Q: What chemical problem does this site pose? The target is a DUF1048 domain-containing protein from Paenibacillus, and the binder is a nanobody, a single antibody domain.
Target sequence: MTLRDIFEGKKKWRAHVARVKALPREYQTVYAEIQKYLFKAGPAEVTEGNDLLAGILDLFEEGAGMGKGVLEVTGRDVAAFCDDLIKESSL
Starting nanobody: EVQLVESGGGLVQTGDSLRLSCAASGSIGMILAFAWFRQAPGKQRELVARVLLISLTKYADFAKVRFTISRDTAKQTVYLQMSSLRPEDTAVYYCAVGGRGTTYWGQGTQVTVSS

A model of the two together, with the target as the first chain:
């Protein structure tokens, strides 16, 4: 791991966090729940978990831009959404 | 119940491009993944490309350079842009959608690439 890799990782993470904070509040609440869930039940590899979170952020930004509520995007059972996502990601 | 309609297949020559489309409709829950598979005569159905959520893509090795999968979430439609087509790409191409432990398949669209 080089100094460029460490610096790039910190910059990428800060950009990701800024995008999350720009979401409507209801999306931020559900994102936080998903992040906790994937930490406990999701991929063991950190890079795989970060890829899923990046994909979820893209999905949430799109849903918010379309005027959808967050539970319209994930369904009412957010844990089930996460379980299904983990399953589909390993296929 | 989910219905899938593929379109865009046809007969083309080596080096040509095609864009396949697949529209999903019906009474569905959350669709998590869209995928394209293909099956040549006498061969097993194989993954071409998959998009998870809206942006997390995966490609078979033969497709990584020449094919692009994309999704229009508003229309519940997935596309496969195929370029630099070769005779070995000749197959029936199937759209598939997955979510909630269920996979739905389209009827397929024929792609034939001649010399």
């Amino acid at each position: 791991m080089t100094l460029r890799d460490i610096f790039e990782g910190k910059k990428k993470w800060r950009a990701h966090v800024a995008r999350v904070k720009a979401l409507p509040r209801e999306y931020q609440t559900v994102y936080a729940e998903i992040q906790k869930y994937l930490f406990k039940a999701g991929p063991a590899e950190v890079t795989e978990g970060n890829d899923l979170l990046a994909g979820i952020l893209d999905l949430f930004e799109e849903g918010a831009g379309m005027g959808k509520g967050v539970l319209e995007v994930t369904g009412r059972d957010v844990a089930a959404f996460c379980d299904d996502l983990i399953k589909e990601s390993s296929l | 119940e989910v219905q899938l309609v593929e379109s865009g297949g046809g007969l083309v020559q080596t080096g040509d491009s095609l864009r396949l489309s697949c529209a999903a409709s019906g009474s569905i829950g959350m669709i998590l993944a869209f995928a394209w598979f293909r099956q040549a005569p006498g061969k097993q159905r194989e993954l071409v490309a998959r998009v998870l959520l809206i942006s997390l893509t995966k490609y078979a090795d033969f497709a990584k350079v020449r094919f692009t999968i994309s999704r229009d979430t508003a229309k519940q439609t997935v596309y496969l842009q195929m370029s630099s087509l070769r005779p070995e790409d000749t197959a029936v191409y199937y759209c598939a959608v997955g979510g909630r432990g269920t996979t739905y398949w389209g009827q397929g669209t024929q792609v034939t690439v001649s010399s």

A: The site is mostly helical and mixes two surfaces. Leu52, Ile56, Leu59, Phe81 and Leu85 of the target offer grease, while Asp58, Glu62, Asp83, Asp84 and Glu88 ring it with negative charge, and a few Lys and Arg residues interrupt that ring. A binder must bury oily side chains without stranding charges. Every structure and outcome here is a model's prediction; none has been tested in the laboratory. Binder residues are numbered straight along the chain.

Q: Take R50S, L56K and G98R together. In CDR2, Arg50 hydrogen-bonds to the backbone of the target's Glu88, and Leu56 lies against Asp51, Leu52 and Gly55. Gly98, in CDR3, only grazes Glu88.

A: The calculation strongly disfavors this candidate, so the baseline stays. The pose shifts: Ser50 finds no steady partner and Lys56 merely brushes the target's Ser89. Arg98 pairs with Glu88 but sits near Lys87, a like charge. Probably, exchanging oily Leu56 for a charged chain costs more than Arg98 returns.

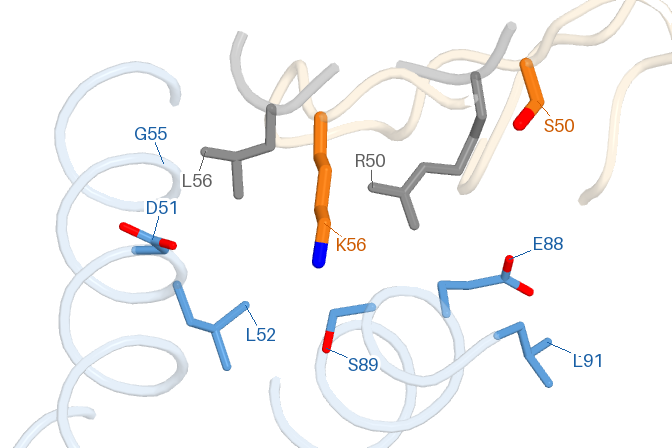
Close-up of L56K and R50S, with old side chains gray, new ones orange, and target residues including Asp51, Leu52, Gly55 and Glu88 blue. Only one of the repeated predictions is pictured each time, with dashes for its possible hydrogen bonds; the text counts only contacts that most of the models share.

Q: Next come L56Y, R100E and G101D. Leu56 is as before; in CDR3, Arg100 lies near the target's Asp84, and Gly101 near Asp84 and Lys87.

A: The predicted effect is strongly negative, and the baseline is unchanged. Tyr56 keeps Asp51 and Leu52 but loses Gly55, and the binder's Leu53 lets go of Phe81. Glu100 remains near Asp84, so repulsion between two acids is a likely contributor.

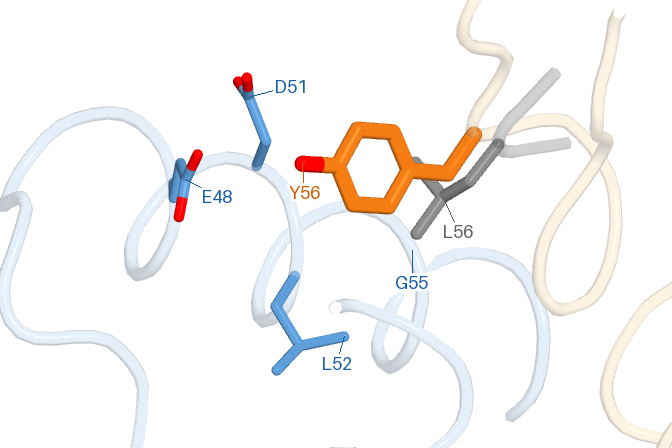
Close-up of L56Y beside the target's Glu48, Asp51, Leu52 and Gly55.

Q: What about L32I, R50M and K58P? Leu32, in CDR1, touches the target's Phe81, Asp84 and Glu88. The CDR2 side chains of Arg50 and Lys58 hydrogen-bond to the backbones of Glu88 and Leu91.

A: This candidate underperforms in silico by a wide margin, and nothing is carried forward. The model offers no dependable placement, so new contacts can't be read. One plausible cost is that neither Met50 nor Pro58 can replace the polar side-chain hydrogen bonds.

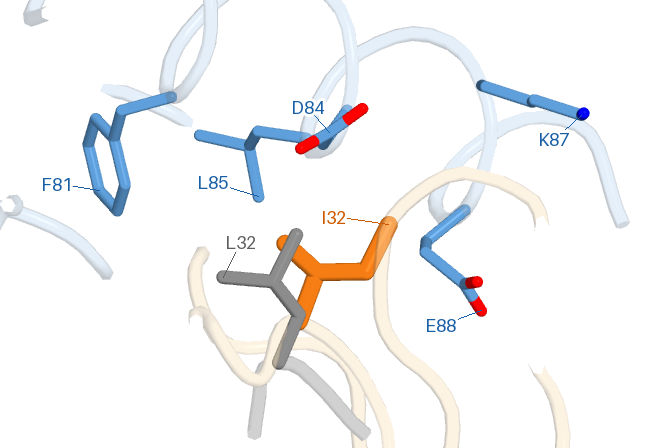
Close-up of L32I, laid onto the earlier design's pose, with the target's Phe81, Asp84, Leu85, Lys87 and Glu88.

Q: Now three CDR2 edits: L52K, L53H and L56Q. Leu52 covers the target's Leu85, Glu88 and Ser89; Leu53 reaches Gly55, Ile56, Phe81 and Leu85; Leu56 is still against Asp51, Leu52 and Gly55.

A: It is computed to be very unfavorable, leaving the baseline in place. Again the binding pose is uncertain. All three edits put polar or charged groups where Leu met an oily surface, which probably weakens the predicted fit, though the trial cannot rank their effects.

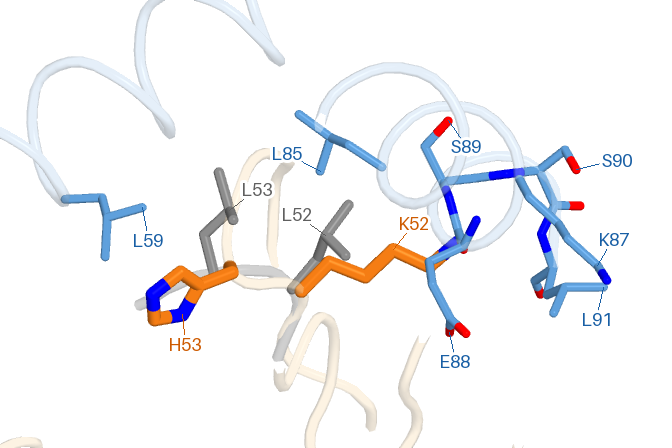
Close-up of L53H and L52K, laid onto the earlier design's pose, near the target's Leu59, Leu85, Glu88 and Ser89.

Q: Consider A33G, L52S and I54R. Ala33, in CDR1, grazes the target's Glu88. Leu52 is as described, and Ile54, in CDR2, lies on Asp58, Leu59 and Glu62.

A: Heavily disfavored by the calculation; the baseline holds. Arg54 might look suited to the nearby acids, but without a trustworthy pose no such pairing can be claimed. Losing oily surface at Leu52 and Ile54 is a reasonable suspect.

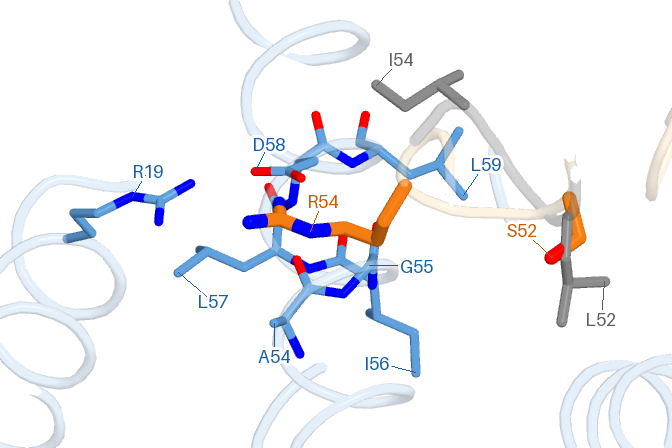
Close-up of I54R and L52S, laid onto the earlier design's pose, with target residues including Gly55, Ile56, Asp58 and Leu59.

Q: And L32P, L52Q and L53N? These replace the Leu that meets Phe81, Asp84 and Glu88 of the target, and the two CDR2 Leu residues over its Leu85 and Ile56 region.

A: The predicted effect is negative, and large. The baseline stays, and the modelled pose is too unsure to give contacts. Gln52 and Asn53 are polar replacements for oily chains, a likely mismatch, while Pro32 may add its own backbone constraint.

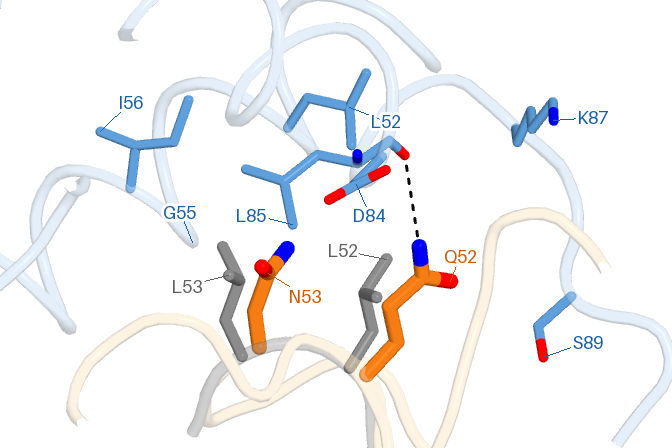
Close-up of L53N and L52Q with the target's Leu52, Gly55, Ile56, Leu85 and Ser89 among the residues drawn.

Q: I28T, L32V and S55N come next. Ile28, in CDR1, has no steady target contact; Leu32 is as before; Ser55, in CDR2, hydrogen-bonds to the target's Asp58.

A: The computed result is about level with the baseline, which is kept without these edits. Val32 retains Phe81 and Asp84 and exchanges Glu88 for Leu85. Asn55 only skims Asp58, and Thr28 stays unengaged. Lys58 gains contact with Leu91, while Leu53 loses Phe81. These gains and losses may roughly cancel.

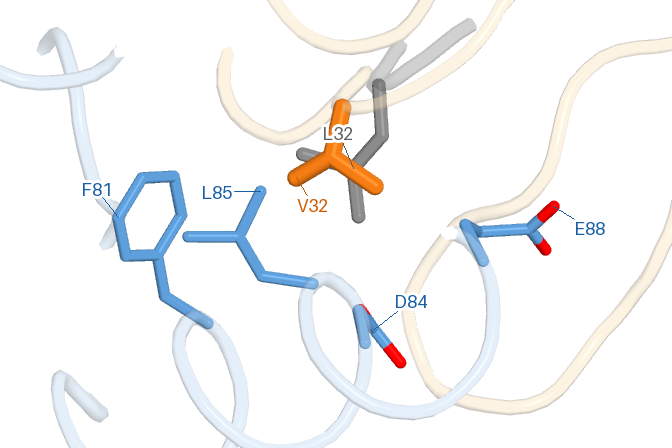
Close-up of L32V with the target's Phe81, Asp84, Leu85 and Glu88.

Q: How do L32D, L52F and G99M fare? Leu32 and Leu52 hold their usual places, and Gly99, in CDR3, sits lightly near the target's Glu88.

A: Far below the baseline in silico, so none is kept. No firm pose emerges. Asp32 would bring negative charge to a spot where Leu32 met Asp84 and Glu88, so repulsion is a fair inference; the shares of Phe52 and Met99 are unknown.

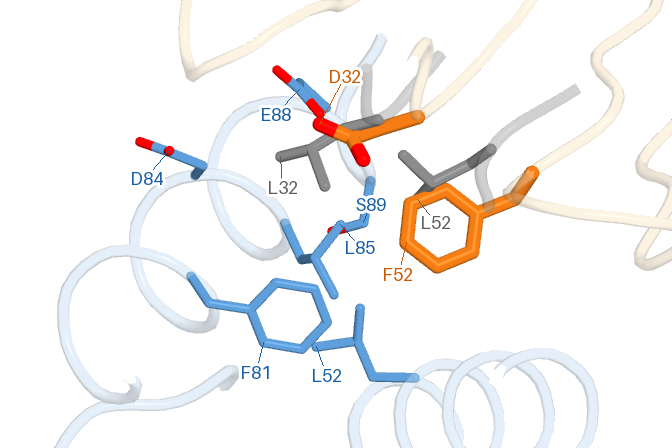
Close-up of L52F and L32D with the target's Phe81, Asp84, Leu85 and Glu88 among the residues drawn.

Q: Then M30L, L53F and R100S. Met30, in CDR1, rests on the target's Phe81; Leu53 spans Gly55, Ile56, Phe81 and Leu85; Arg100 is close to Asp84.

A: This one underperforms in silico, plainly but less drastically than most so far, and the baseline remains. Leu30 keeps Phe81. Phe53 gains Leu59 but loses Phe81, and Leu32, Leu52 and Ile54 each give up a contact. The larger ring perhaps disturbs its neighbors, although Arg50, Lys58 and Gly101 gain contacts.

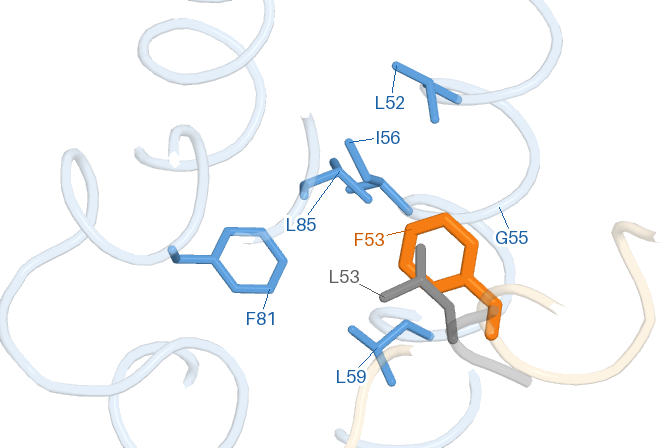
Close-up of L53F with the target's Leu52, Gly55, Ile56, Leu59, Phe81 and Leu85.

Q: What of A33V, L52Y and L53M? Ala33 grazes the target's Glu88, and the two Leu residues cover Leu85, Ser89, Ile56 and Phe81, among others.

A: A strongly unfavorable computation; the baseline does not move. The replacements are fairly oily, so polarity alone is a poor explanation. Shape may matter, but with no reliable pose the cause stays open.

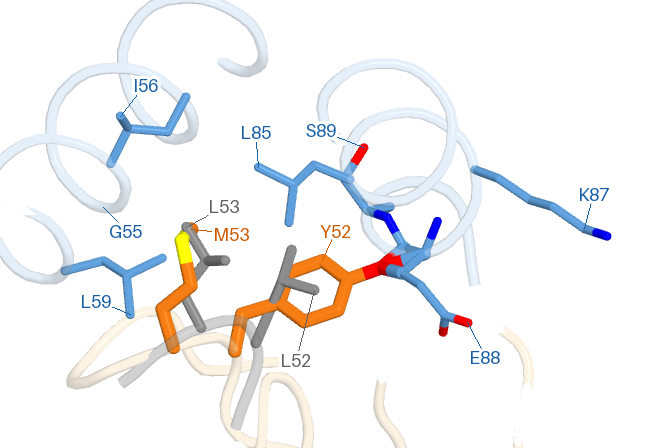
Close-up of L53M and L52Y with the target's Gly55, Ile56, Leu59, Leu85, Glu88 and Ser89 among the residues drawn.

Q: Now L53Y, R100P and G101L. Leu53 fills the Ile56, Phe81 and Leu85 region of the target, while Arg100 and Gly101 hover near Asp84.

A: The calculation disfavors it by a large margin, and all three edits are dropped. Contacts cannot be assigned with confidence. Pro100 removes a positive charge close to an acid, one possible cost; Tyr53 and Leu101 cannot be judged separately.

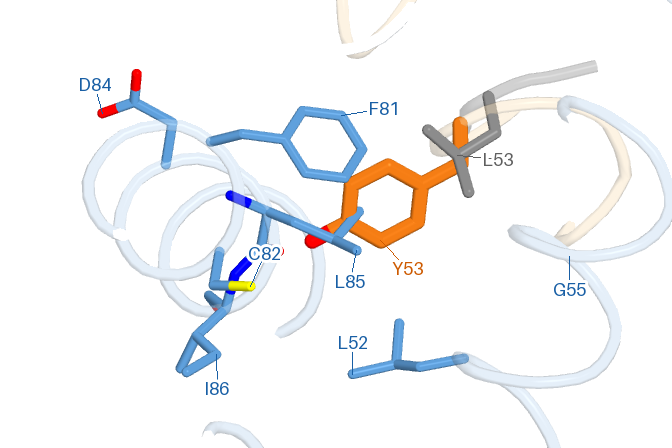
Close-up of L53Y, laid onto the earlier design's pose, with target residues including Gly55, Phe81, Asp84 and Leu85.

Q: A33L, G98T and G101R follow. Ala33 and Gly98 just graze the target's Glu88, and Gly101 lies near Asp84 and Lys87.

A: This candidate outperforms in silico, clearly, and all three edits enter the baseline. Leu33 reaches the target's Leu91, Thr98 settles on Glu88, and Arg101 forms a salt bridge with Asp84. Arg50 also gains a hydrogen bond to the backbone of Ser89. Opposite charges meeting at Arg101 probably help, but the edits came together.

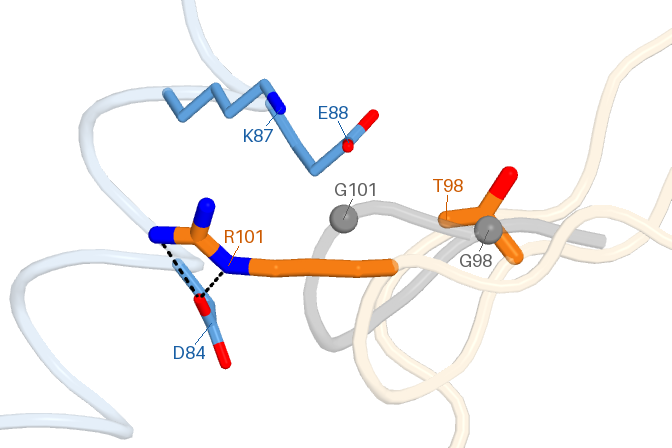
Close-up of G101R and G98T with the target's Asp84, Lys87 and Glu88.

Q: On that baseline, try L32Q, L53F and R100D. Leu32 touches the target's Phe81, Asp84 and Glu88, Leu53 its familiar oily patch, and Arg100 now has a salt bridge with Asp84.

A: The predicted effect is severely negative, so the baseline stands. Gln32 only skims Leu85 and Glu88, Phe53 loses Ile56 and Phe81, and Asp100 has no steady contact. Met30 picks up new neighbors, evidently without compensating. Losing Arg100's charge pairing is a likely part of the cost.

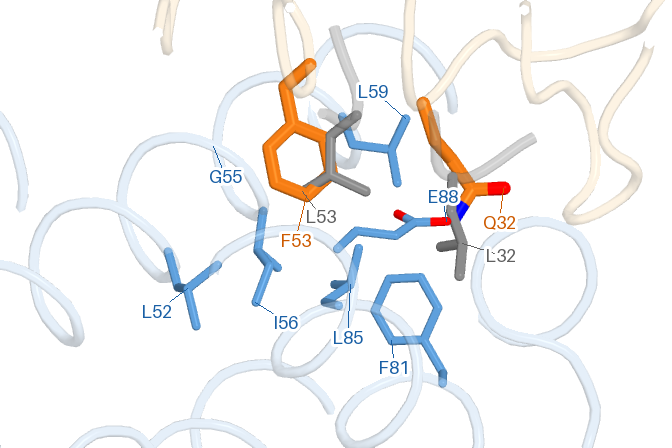
Close-up of L53F and L32Q with target residues including Ile56, Leu59, Phe81, Leu85 and Glu88.

Q: M30D, L32V and I54L are next. Met30 touches the target's Thr74 and Phe81, Leu32 is unchanged, and Ile54 covers Asp58, Leu59 and Glu62.

A: Computed to be favorable, by a clear step; all three join the baseline. Asp30 moves to Gly75, Val32 keeps Phe81 and Asp84 while adding Leu85, and Leu54 holds all three of Ile54's partners. Thr98 gains a hydrogen bond to Glu88, but Ser55 and Thr73 lose theirs to Asp58 and Glu62. With contacts both won and lost, the cause isn't clear.

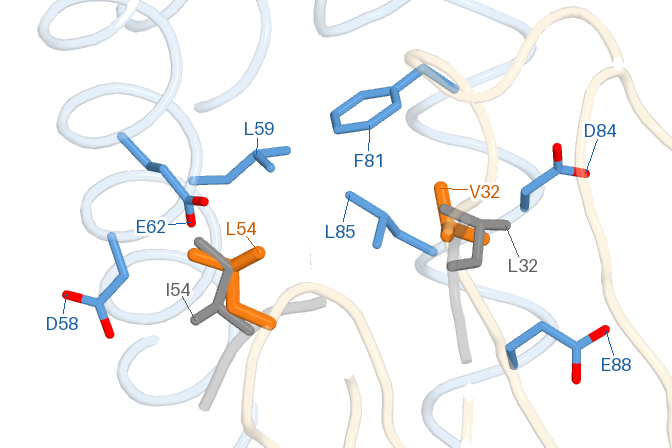
Close-up of L32V and I54L with the target's Asp58, Leu59, Glu62, Phe81, Asp84, Leu85 and Glu88.

Q: What do L54F, L56I and R100H do? Leu54 lies on the target's Asp58, Leu59 and Glu62; Leu56 on Leu52 and Gly55. Arg100 hydrogen-bonds to Asp84 through its backbone.

A: Despite modest chemistry, the calculation strongly disfavors it, and the baseline is retained. Phe54 keeps every listed partner, His100 keeps the backbone hydrogen bond, and Ile56 loses only Gly55. These contacts do not explain so large a drop.

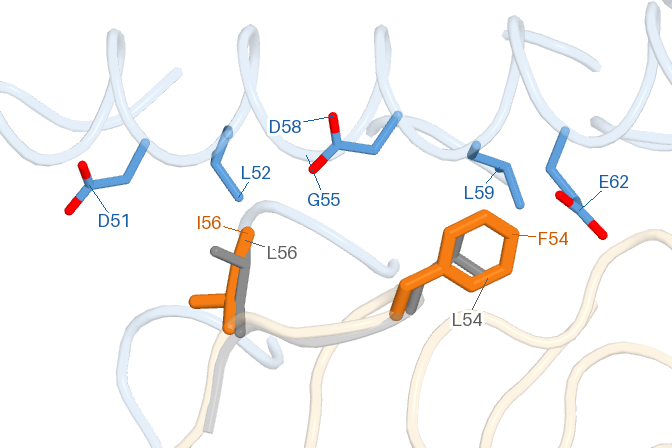
Close-up of L54F and L56I with the target's Asp51, Leu52, Gly55, Asp58, Leu59 and Glu62.

Q: Consider G29R, D30Y and T98Y. Gly29, in CDR1, skims the target's Glu72 and Val73; Asp30 sits on Gly75; Thr98 contacts Asp84 and Glu88, with a hydrogen bond to Glu88.

A: Far worse by computation, so the baseline keeps Gly29, Asp30 and Thr98. Arg29 still makes only light contact, Tyr30 returns to Thr74 and Phe81, and Tyr98 touches Glu88 and Leu91 without the hydrogen bond. Bulky Tyr98 may fit poorly, as Arg100's backbone bond to Asp84 also disappears.

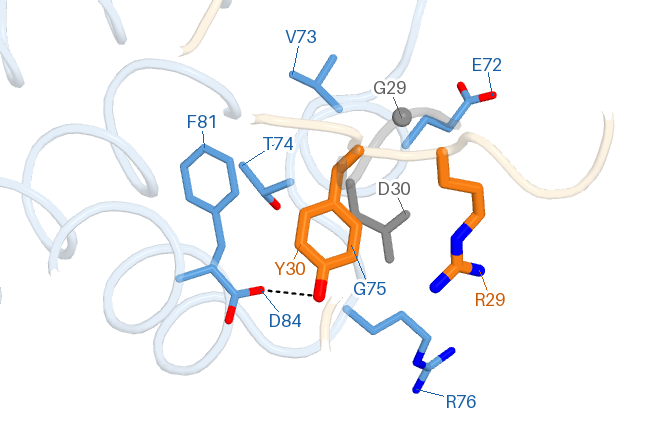
Close-up of D30Y and G29R with target residues including Glu72, Val73, Thr74, Gly75, Arg76 and Phe81.

Q: And I28D, G99H and T102E? Neither Ile28 nor CDR3's Thr102 has a steady contact, and Gly99 lies lightly by the target's Asp84.

A: The predicted effect is positive, again a clear gain, and all three edits are carried forward. Asp28 forms a salt bridge with the target's Arg76 and a side-chain hydrogen bond to its backbone. Asp30 now pairs with Lys68, though it sits near acidic Glu62. His99 adds little and Glu102 touches nothing steadily. Opposite-charge pairing at Asp28 is the likeliest help, despite lost contacts with Leu91.

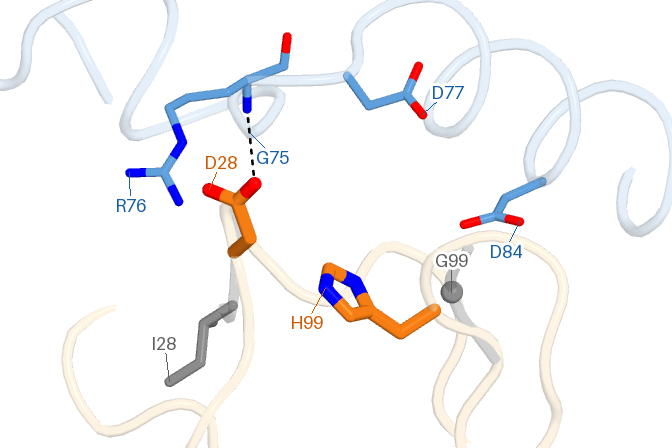
Close-up of I28D and G99H, the old binder laid onto the new pose, with the target's Gly75, Arg76, Asp77 and Asp84.

Q: Last, D28E, L54M and R101Y. Asp28 pairs with the target's Arg76, Leu54 is on Asp58, Leu59 and Glu62, and Arg101 has salt bridges with Asp77 and Asp83 plus a backbone hydrogen bond to Asp84.

A: It is disfavored by the calculation, plainly though not drastically, and the baseline survives. Glu28 keeps the hydrogen bond to Arg76's backbone but not the salt bridge. Met54 matches Leu54's contacts. Tyr101 keeps only Asp83, through a hydrogen bond and surface contact. Lost charge pairing probably outweighs Arg100's new salt bridge with Asp84.

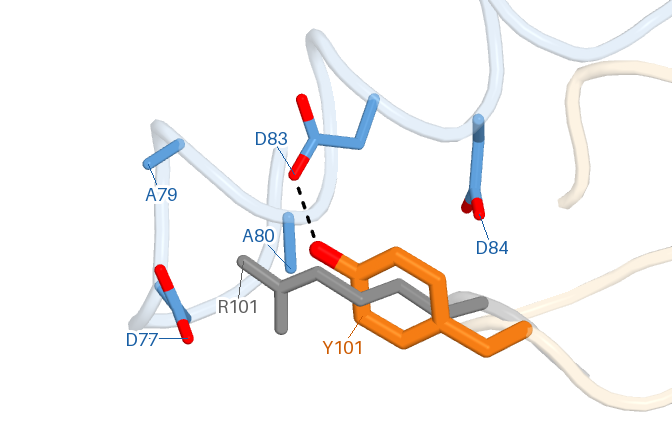
Close-up of R101Y with the target's Asp77, Ala79, Ala80, Asp83 and Asp84.

Q: So which design finishes best?

A: The one carrying I28D, M30D, L32V, A33L, I54L, G98T, G99H, G101R and T102E. It is predicted to be far better than the start, with a confidently modelled interface.
Final nanobody: EVQLVESGGGLVQTGDSLRLSCAASGSDGDIVLFAWFRQAPGKQRELVARVLLLSLTKYADFAKVRFTISRDTAKQTVYLQMSSLRPEDTAVYYCAVTHRRETYWGQGTQVTVSS

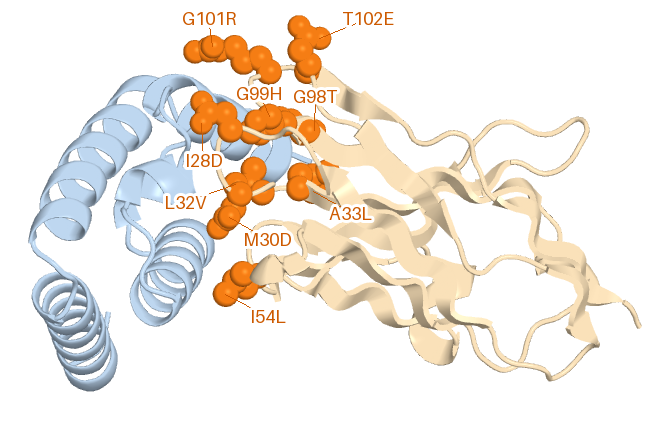
The whole final complex, target pale blue and binder pale orange, with side chains that differ from the start as orange spheres.

Q: What does this target want from a binder?

A: The predictions favor an oily CDR2 core: Leu52, Leu53, Leu54 and Leu56 against the target's helices. Every replacement tried at 52, 53 and 56 sits in a losing candidate, even oily or aromatic ones, though always alongside other edits. At 54, Ile and Leu serve; Arg, Phe and Met appear only in losing sets. Val32 is accepted beside Phe81 and Leu85, and Leu33 arrives with a gain.

Around that core, charge should match its neighbor. Asp28 suits Arg76 and Asp30 can pair with Lys68, while Arg101 suits Asp77 and Asp83. Keeping Arg50, Lys58 and Arg100 is also favored, since no candidate that changes them improves. Thr98 is a small polar fit to Glu88; Arg and Tyr there both come in losing sets.

The predictions advise against polar swaps in the Leu core, acids at 100 or 101 facing Asp84, and the assumption that a similar side chain is a safe one. His99 and Glu102 came with a gain but show little contact, so their own value remains unproven.